User: The residue that stands out at this site is a tryptophan on the target, with a tyrosine and a methionine close by in the chain. The target is TIGR04540 family protein from Tissierellia, possibly just one domain of it, and the binder is an 81-residue minibinder.
Target sequence: MITYYKNQIDLANSLKNIIDKYWAMEVDEEEFIKYLKQVAEKNKDLLYKEGDYTTTVRQKLGVKRLGLLTKILENS
Starting binder sequence: QLRIRIINEKGGEENPPQPLPSFSEMVNRKFSLEEIKEIIESKFKERGVPVKVTVKGDELQVFYNSDKPISALFVEAVFLQ

Structure prediction before any mutation:
């Protein structure tokens, strides 16, 4: 899976898609957690601005997907 | 502190109850345990993987019968959806 992204939209779409697959039980949980942590680590400038998620990520993911993402990243 | 136990009735693993601190906080602020039970059962039914939830004191017991493993994290993720 791709873990580096060129822009916020591609990053946000990838996060949305993998979270949706997790909810649908279409991805292995261990691989899902590993992917989220790798992507967050490798794309900090696209994911965060001034200590918050970027507007593009917030808009594309919505509150519920962001909540799940935050929970997984905090439990590392 | 609320705990959750996941039981696969297809002869799968039984794990000890696990603490869910953020889930417990939601219960204290927004939902009764019976409301959480009903929400979990409804959302899993929508997915075609029906579960039964039993409330025993501070413990939720989630019973399922499926080849797909279900974790405490996944139950929380489904509840938050």
């Amino acid at each position: 899976m791709i873990t580096y992204y060129k822009n916020q939209i591609d990053l946000a779409n990838s996060l949305k898609n993998i979270i949706d697959k997790y909810w649908a039980m279409e991805v292995d949980e261990e691989e899902f957690i590993k992917y989220l942590k790798q992507v967050a680590e490798k794309n900090k400038d696209l994911l965060y601005k001034e200590g918050d998620y970027t507007t593009t990520v917030r808009q594309k993911l919505g509150v519920k997907r962001l909540g799940l993402l935050t929970k997984i990243l905090e439990n590392s | 502190q609320l705990r959750i136990r996941i039981i696969n009735e297809k002869g799968g693993e039984e794990n000890p109850p696990q603490p869910l601190p953020s889930f417990s906080e939601m219960v204290n602020r927004k939902f009764s345990l019976e409301e959480i039970k009903e929400i979990i059962e409804s959302k899993f039914k929508e997915r075609g993987v029906p579960v039964k939830v039993t409330v025993k004191g501070d413990e939720l017991q989630v019973f399922y019968n499926s080849d797909k493993p279900i974790s405490a994290l996944f139950v929380e993720a489904v509840f938050l959806q």
What meets what, and how is it known?

Expert: By computation alone: the structures and the binding effects discussed here are predictions, not measurements. On the target, Tyr22, Trp23 and Ala24 are helical and Met25 is in a loop, while Glu29, Ile33, Lys64, Leu68, Lys71 and Ile72 lie in helices. The binder meets them largely with its helix 3, helped by Arg47 on helix 2 and several loop residues. Each design alters the parent sequence, which is replaced only when a design is predicted to be better.

User: Take S22A, K68V and L73A together. In the parent sequence, the binder's Ser22 on helix 1 hydrogen-bonds to target Lys71, Lys68 in a loop packs against Met25, and Leu73 on helix 3 packs against Glu29, Ile33 and Lys71. Is this design a stronger or weaker binder than the parent sequence?

Expert: Weaker, by a large predicted margin. The model no longer places the binder reliably, so there are no new contacts to read. One likely factor is that Ala73 is too short to replace leucine's packing, but the three changes can't be separated.

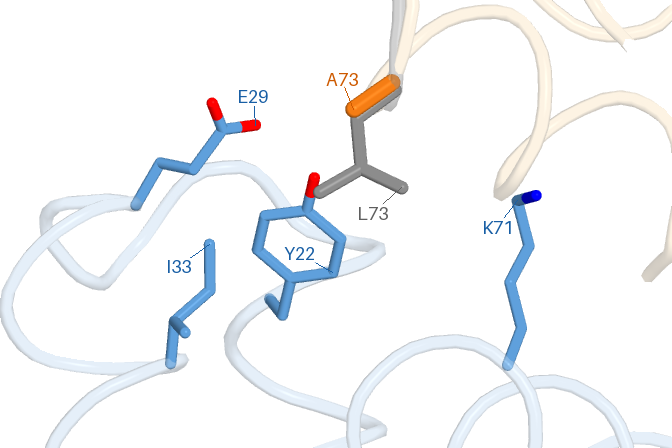
L73A near target Tyr22, Glu29, Ile33 and Lys71, with the variant laid onto the earlier design's pose; the old side chain is gray, the new one orange and the target blue. Each close-up shows one of several predicted models, with close polar atoms joined by dashes; only those that persist from model to model count as bonds in the text.

User: Next come F74V, E76Q and Q81E. On helix 3, Phe74 packs against target Tyr22, Trp23 and Met25, and Glu76 forms a salt bridge with Lys71. In a loop, Gln81 packs against Trp23, and its backbone hydrogen-bonds to Lys64. How does this design compare with the parent sequence in affinity for the target?

Expert: It is predicted to fall far short. Again the model gives no dependable placement. Glutamine is neutral, so E76Q removes the charge that pairs with Lys71; that probably hurts, though the other two changes may matter as much.

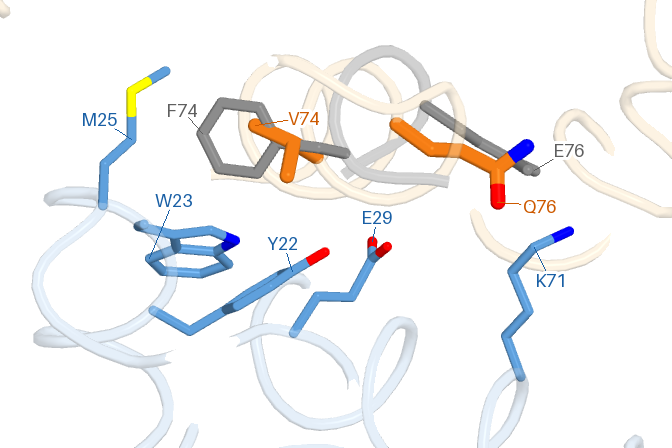
F74V and E76Q beside target Tyr22, Trp23, Met25, Glu29 and Lys71.

User: Now K68R, L73N and F74V. The parent sequence is still the starting one, so Lys68 touches Met25, Leu73 lies on Glu29, Ile33 and Lys71, and Phe74 covers Tyr22, Trp23 and Met25. What's the effect on binding to the target?

Expert: Negative, and strongly so in the prediction. The binding pose is lost here too. Asn73 is polar where leucine offered an oily side chain to Ile33, which is a plausible cause. K68R keeps the positive charge, yet its own effect stays hidden behind the other changes.

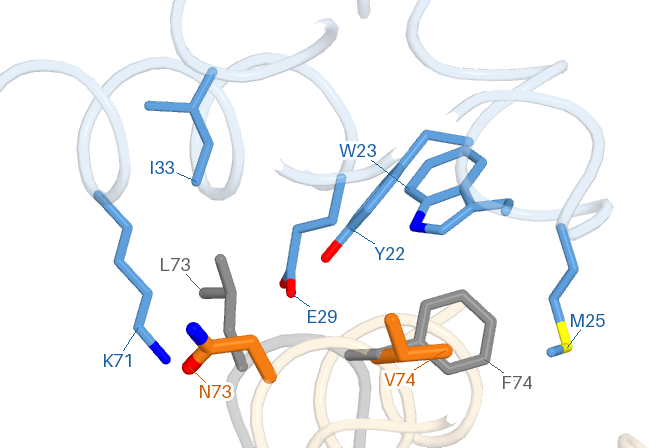
L73N and F74V beside target Tyr22, Trp23, Met25, Glu29, Ile33 and Lys71.

User: What about L20F, F74L and Q81M? Leu20 is in a loop with no steady contact to the target. Phe74 packs against Tyr22, Trp23 and Met25, and Gln81 packs against Trp23. Is this design a stronger or weaker binder than the parent sequence?

Expert: Stronger, according to the prediction, so all three changes carry forward into a new parent sequence. Leu74 still packs against Tyr22 and Met25, and its backbone now hydrogen-bonds to Tyr22. Met81 keeps both of Gln81's contacts, and Phe20 still touches nothing steadily. Phe44, Arg47 and Val49 of the binder also come to rest on Met25. Perhaps the smaller Leu74 leaves room for this closer packing, but the gain belongs to the three changes jointly.

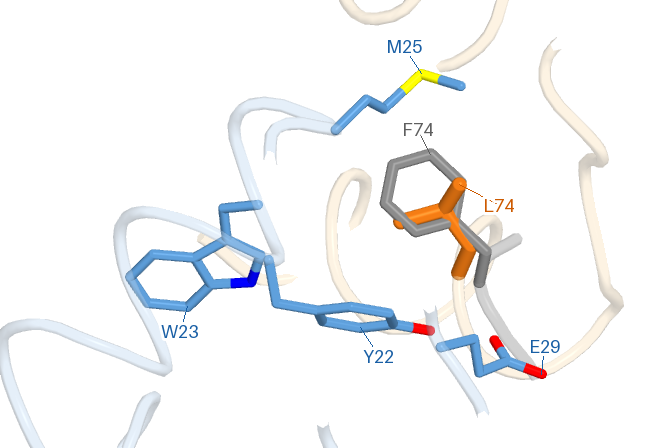
F74L beside target Tyr22, Trp23, Met25 and Glu29.

User: On that new parent sequence, consider P50S, L73M and V78I. Pro50, in a loop, has no steady target contact. Leu73 now packs against Tyr22, Leu68, Lys71 and Ile72, and Val78 on helix 3 only grazes Trp23. How does the design compare in affinity?

Expert: It is predicted to match the parent sequence closely, so nothing is carried forward. Met73 reaches Tyr22, Glu29, Ile33 and Ile72, while Ile78 packs against Met25. Glu76 loses its packing on Lys71. Methionine is long and nonpolar like leucine, which probably explains why position 73 accepts it.

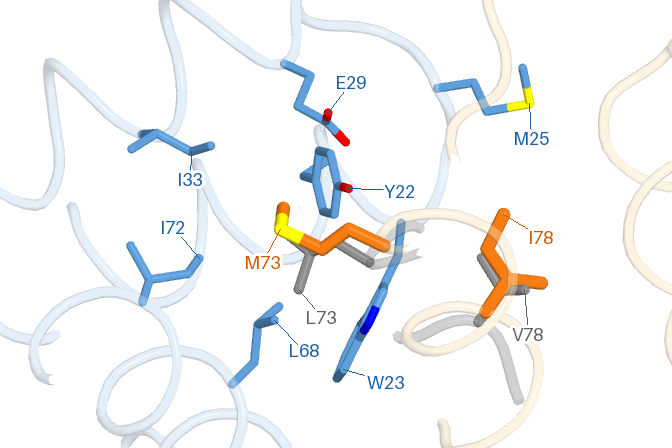
L73M and V78I beside target Tyr22, Trp23, Met25, Glu29, Ile33, Leu68 and Ile72.

User: Then K68E, L73S and A77S. Lys68 sits on Met25, and Leu73 packs against Tyr22, Leu68, Lys71 and Ile72. Ala77, on helix 3, packs against Leu68, and its backbone hydrogen-bonds to Trp23. What's the effect on binding?

Expert: Negative, with a large predicted drop. The model can't settle on how this design would bind. Ser73 is short and polar, a poor substitute for leucine among Tyr22, Leu68 and Ile72. That is only an inference, since K68E and A77S arrive with it.

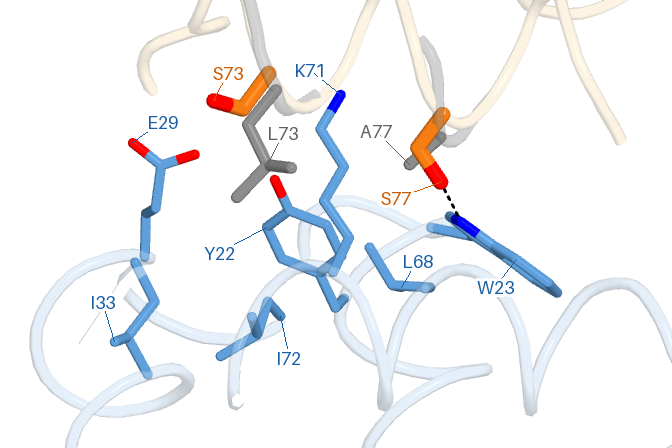
L73S and A77S beside target Tyr22, Trp23, Glu29, Ile33, Leu68, Lys71 and Ile72.

User: Try larger side chains with L73Y and A77L, plus L74D. Leu73 and Ala77 have the contacts just described, and Leu74 packs against Tyr22 and Met25 while its backbone hydrogen-bonds to Tyr22. Is this design a stronger or weaker binder than the parent sequence?

Expert: Much weaker, the model predicts, with no trustworthy pose left to examine. Asp74 would put a negative charge where a nonpolar side chain met Tyr22 and Met25, a likely penalty. The bulkier residues at 73 and 77 could contribute too.

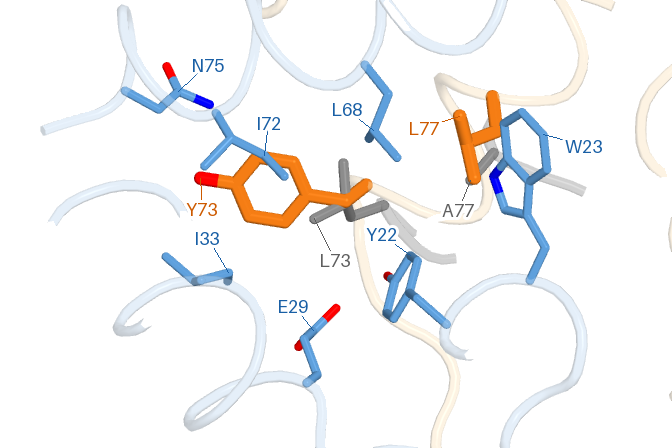
L73Y and A77L beside target Tyr22, Trp23, Glu29, Ile33, Leu68, Ile72 and Asn75.

User: How about R47E, L74F and V78I? Arg47 on helix 2 packs against Trp23, Ala24 and Met25, and its side chain hydrogen-bonds to the backbone of Trp23. Leu74 packs against Tyr22 and Met25, and Val78 grazes Trp23. How does the design compare in affinity?

Expert: It is predicted to fall short of the parent sequence, though its pose holds. Glu47 still packs against Ala24 and Met25 but loses the hydrogen bond to Trp23, and the binder's Lys43 forms one there instead. Phe74 regains contact with Trp23, and Ile78 changes little. The lost arginine contacts may be the cost, but L74F could share the blame.

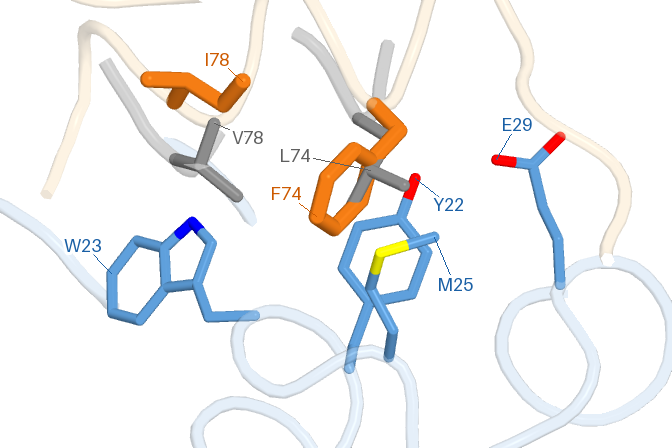
L74F and V78I beside target Tyr22, Trp23, Met25 and Glu29.

User: Here is a milder change at 47: R47K, with S71R and L74V. Arg47 and Leu74 have the roles just given, and Ser71, in a loop, hydrogen-bonds to target Glu29. What's the effect on binding?

Expert: Negative, and heavily so by prediction. No reliable contacts remain to compare. Valine is shorter than leucine and probably covers Tyr22 and Met25 less well. Arg71 has a charge opposite to Glu29's, yet that doesn't rescue the combination.

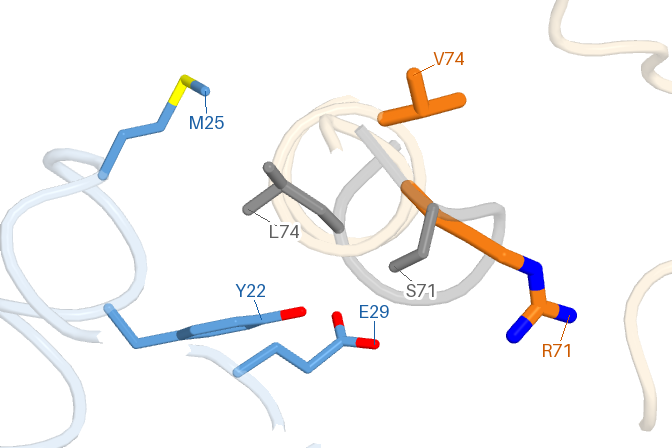
S71R and L74V near target Tyr22, Met25 and Glu29, with the variant laid onto the earlier design's pose.

User: Now V49I, A77V and M81I. Val49, in a loop, packs against Met25. Ala77 packs against Leu68 and hydrogen-bonds through its backbone to Trp23. Met81 packs against Trp23, with a backbone hydrogen bond to Lys64. Is this design a stronger or weaker binder?

Expert: Weaker, by a wide margin in the prediction, and the modelled interface dissolves. All three replacements are nonpolar, so polarity isn't the issue. Extra bulk at Ala77, close to Leu68, is a reasonable suspect, but nothing here isolates it.

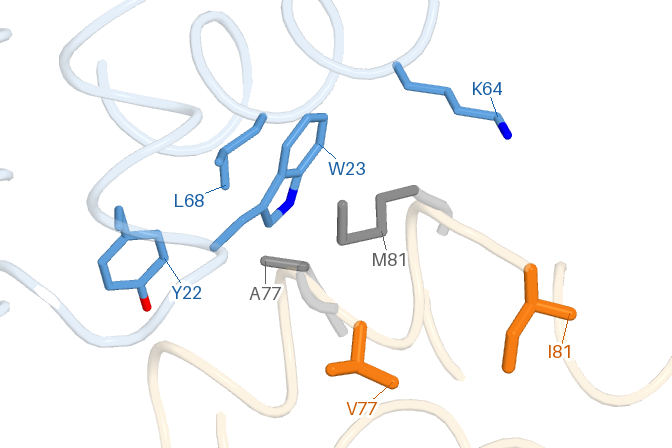
A77V and M81I near target Tyr22, Trp23, Lys64 and Leu68, with the variant laid onto the earlier design's pose.

User: Consider L73M again, now with V78F and M81E. Leu73 packs against Tyr22, Leu68, Lys71 and Ile72, Val78 grazes Trp23, and Met81 has its contacts with Trp23 and Lys64. How does the design compare in affinity?

Expert: It is predicted to fall short of the parent sequence. Met73 again meets Tyr22, Glu29, Ile33 and Ile72, Phe78 packs against Trp23, and Glu81 keeps both of methionine's contacts. The contact list therefore doesn't explain the loss. A charged Glu81 may simply suit Trp23 less well than methionine does.

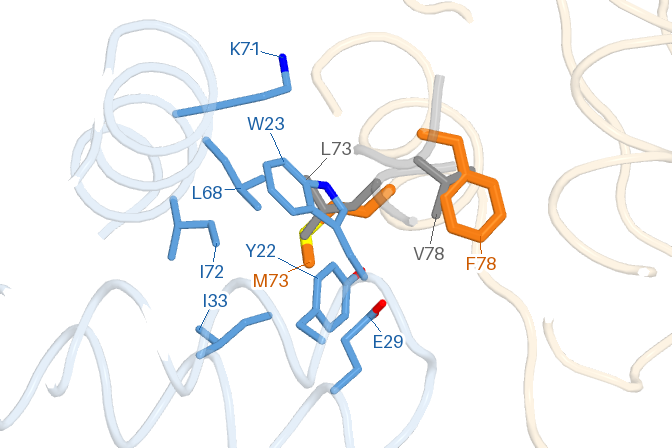
L73M and V78F beside target Tyr22, Trp23, Glu29, Ile33, Leu68, Lys71 and Ile72.

User: And I39R with L73M and V78I? Ile39 on helix 2 has no steady target contact, while Leu73 and Val78 are as before. What's the effect on binding?

Expert: Positive, in the prediction, so these three changes join the parent sequence. Met73 makes its familiar contacts, and Ile78 grazes Trp23 and Met25. Arg39 lies near Lys64, a like charge, so the contacts don't explain the gain. L73M and V78I were about neutral alongside P50S, which points towards I39R without proving it.

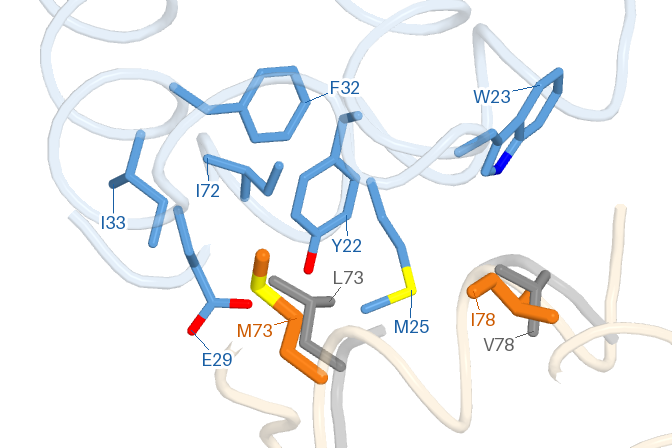
L73M and V78I beside target Tyr22, Trp23, Met25, Glu29, Phe32, Ile33 and Ile72.

User: From this parent sequence, take R47W, V49P and M73Q. Arg47 hydrogen-bonds to the backbone of Trp23 and packs against Ala24 and Met25, Val49 packs against Met25, and Met73 packs against Tyr22, Glu29, Ile33 and Ile72. Is this design a stronger or weaker binder?

Expert: Far weaker, the model predicts, without a pose it can support. Gln73 is about as long as methionine but polar, so it probably suits Ile33 and Ile72 poorly. R47W and V49P remain equally possible causes.

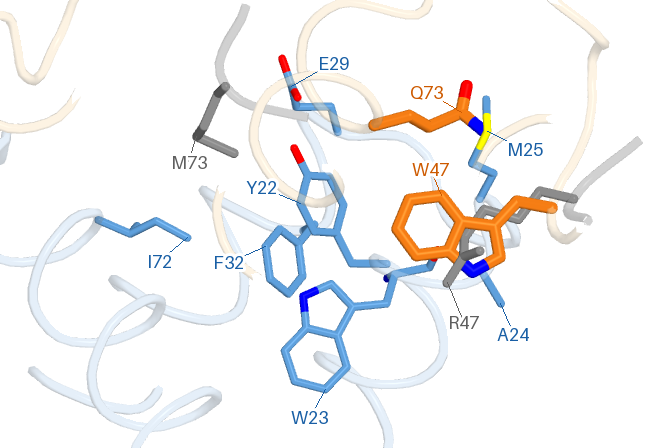
R47W and M73Q near target Tyr22, Trp23, Ala24, Met25, Glu29, Phe32 and Ile72, with the variant laid onto the earlier design's pose.

User: What of S71A, L74Y and I78Y? Ser71 hydrogen-bonds to Glu29, Leu74 packs against Tyr22 and Met25, and Ile78 grazes Trp23 and Met25. How does the design compare in affinity?

Expert: It is predicted to fall far short, and its placement is too uncertain to interpret. Ala71 has no side-chain group to hydrogen-bond with Glu29, a probable loss. The two bulky tyrosines may do as much harm.

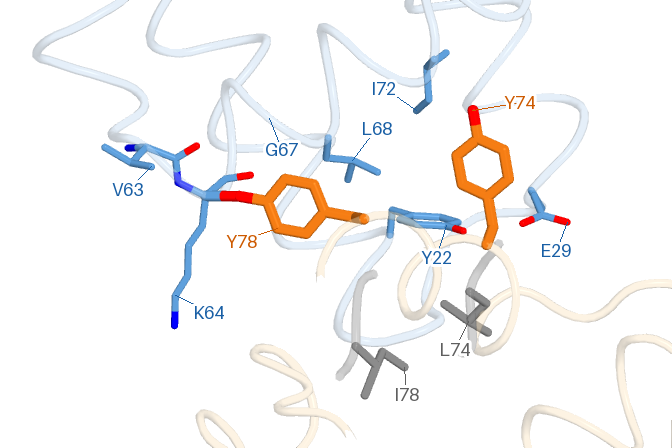
L74Y and I78Y beside target Tyr22, Glu29, Val63, Lys64, Gly67, Leu68 and Ile72.

User: Then R47K, V49L and A77I. Arg47 holds the backbone of Trp23, Val49 rests on Met25, and Ala77 packs against Leu68. What's the effect on binding?

Expert: Negative, and by a large predicted margin, with the binding mode lost. Isoleucine is much bulkier than alanine and may not fit against Leu68. R47K keeps the charge, but its separate effect can't be read.

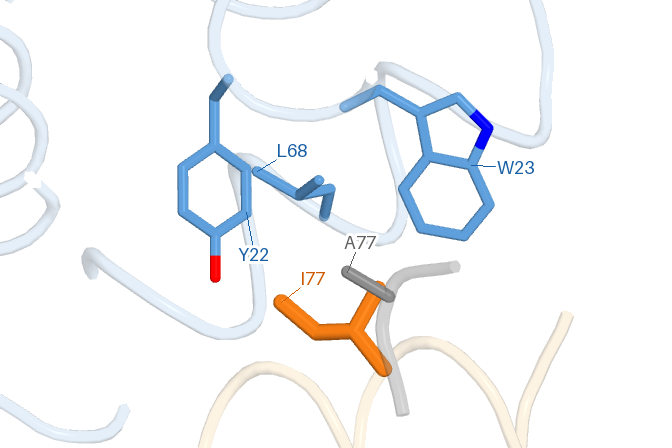
A77I beside target Tyr22, Trp23 and Leu68.

User: And V49F, S71Q and M73T? Val49 packs against Met25, Ser71 hydrogen-bonds to Glu29, and Met73 packs against Tyr22, Glu29, Ile33 and Ile72. Is this design a stronger or weaker binder than the parent sequence?

Expert: Much weaker, by prediction, and no credible interface survives. Thr73 is shorter and more polar than methionine, so it likely gives up nonpolar packing. The other two changes can't be cleared.

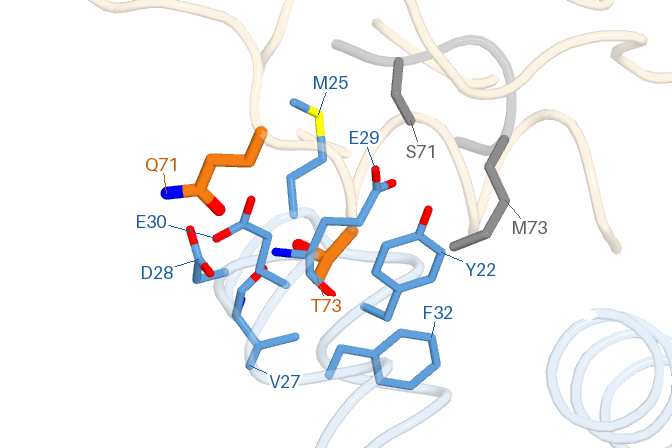
S71Q and M73T near target Tyr22, Met25, Val27, Asp28, Glu29, Glu30 and Phe32, with the variant laid onto the earlier design's pose.

User: Which design ends up best?

Expert: The one with L20F, I39R, L73M, F74L, V78I and Q81M, predicted to bind far better than the starting sequence.
Final binder sequence: QLRIRIINEKGGEENPPQPFPSFSEMVNRKFSLEEIKERIESKFKERGVPVKVTVKGDELQVFYNSDKPISAMLVEAIFLM

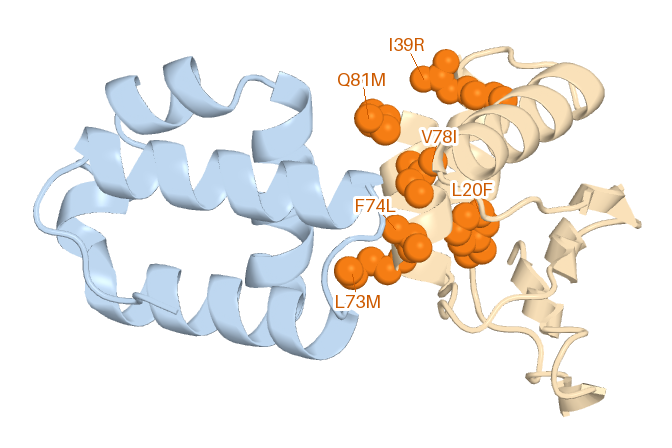
The whole final complex, with the target pale blue, the binder pale orange, and the side chains that differ from the start as orange spheres.

User: So what does this target want from a binder?

Expert: The predictions favor a nonpolar helix 3. Position 73 wants a long, flexible, oily side chain: leucine and methionine work, while short, polar or tyrosine replacements appear only in failed designs. Position 74 favors leucine; valine, aspartate and tyrosine all coincide with collapse, and a return to phenylalanine with a weaker design. Keep Ala77, since serine and every larger residue tried there fail in company. Position 78 tolerates valine or isoleucine, but aromatic residues there accompany losses.

Around Trp23, keep Arg47, whose side chain holds the tryptophan's backbone; lysine, glutamate and tryptophan bring no gain. Methionine suits position 81, whereas glutamate and isoleucine appear only in weaker designs. Keep Ser71 for Glu29, Glu76 for Lys71, and Val49 and Lys68 for Met25, because no design that alters them is predicted to do better. Arg39 looks helpful for reasons the contacts don't show. Most of these changes were tested in groups, so treat each preference as a predicted tendency, not a rule.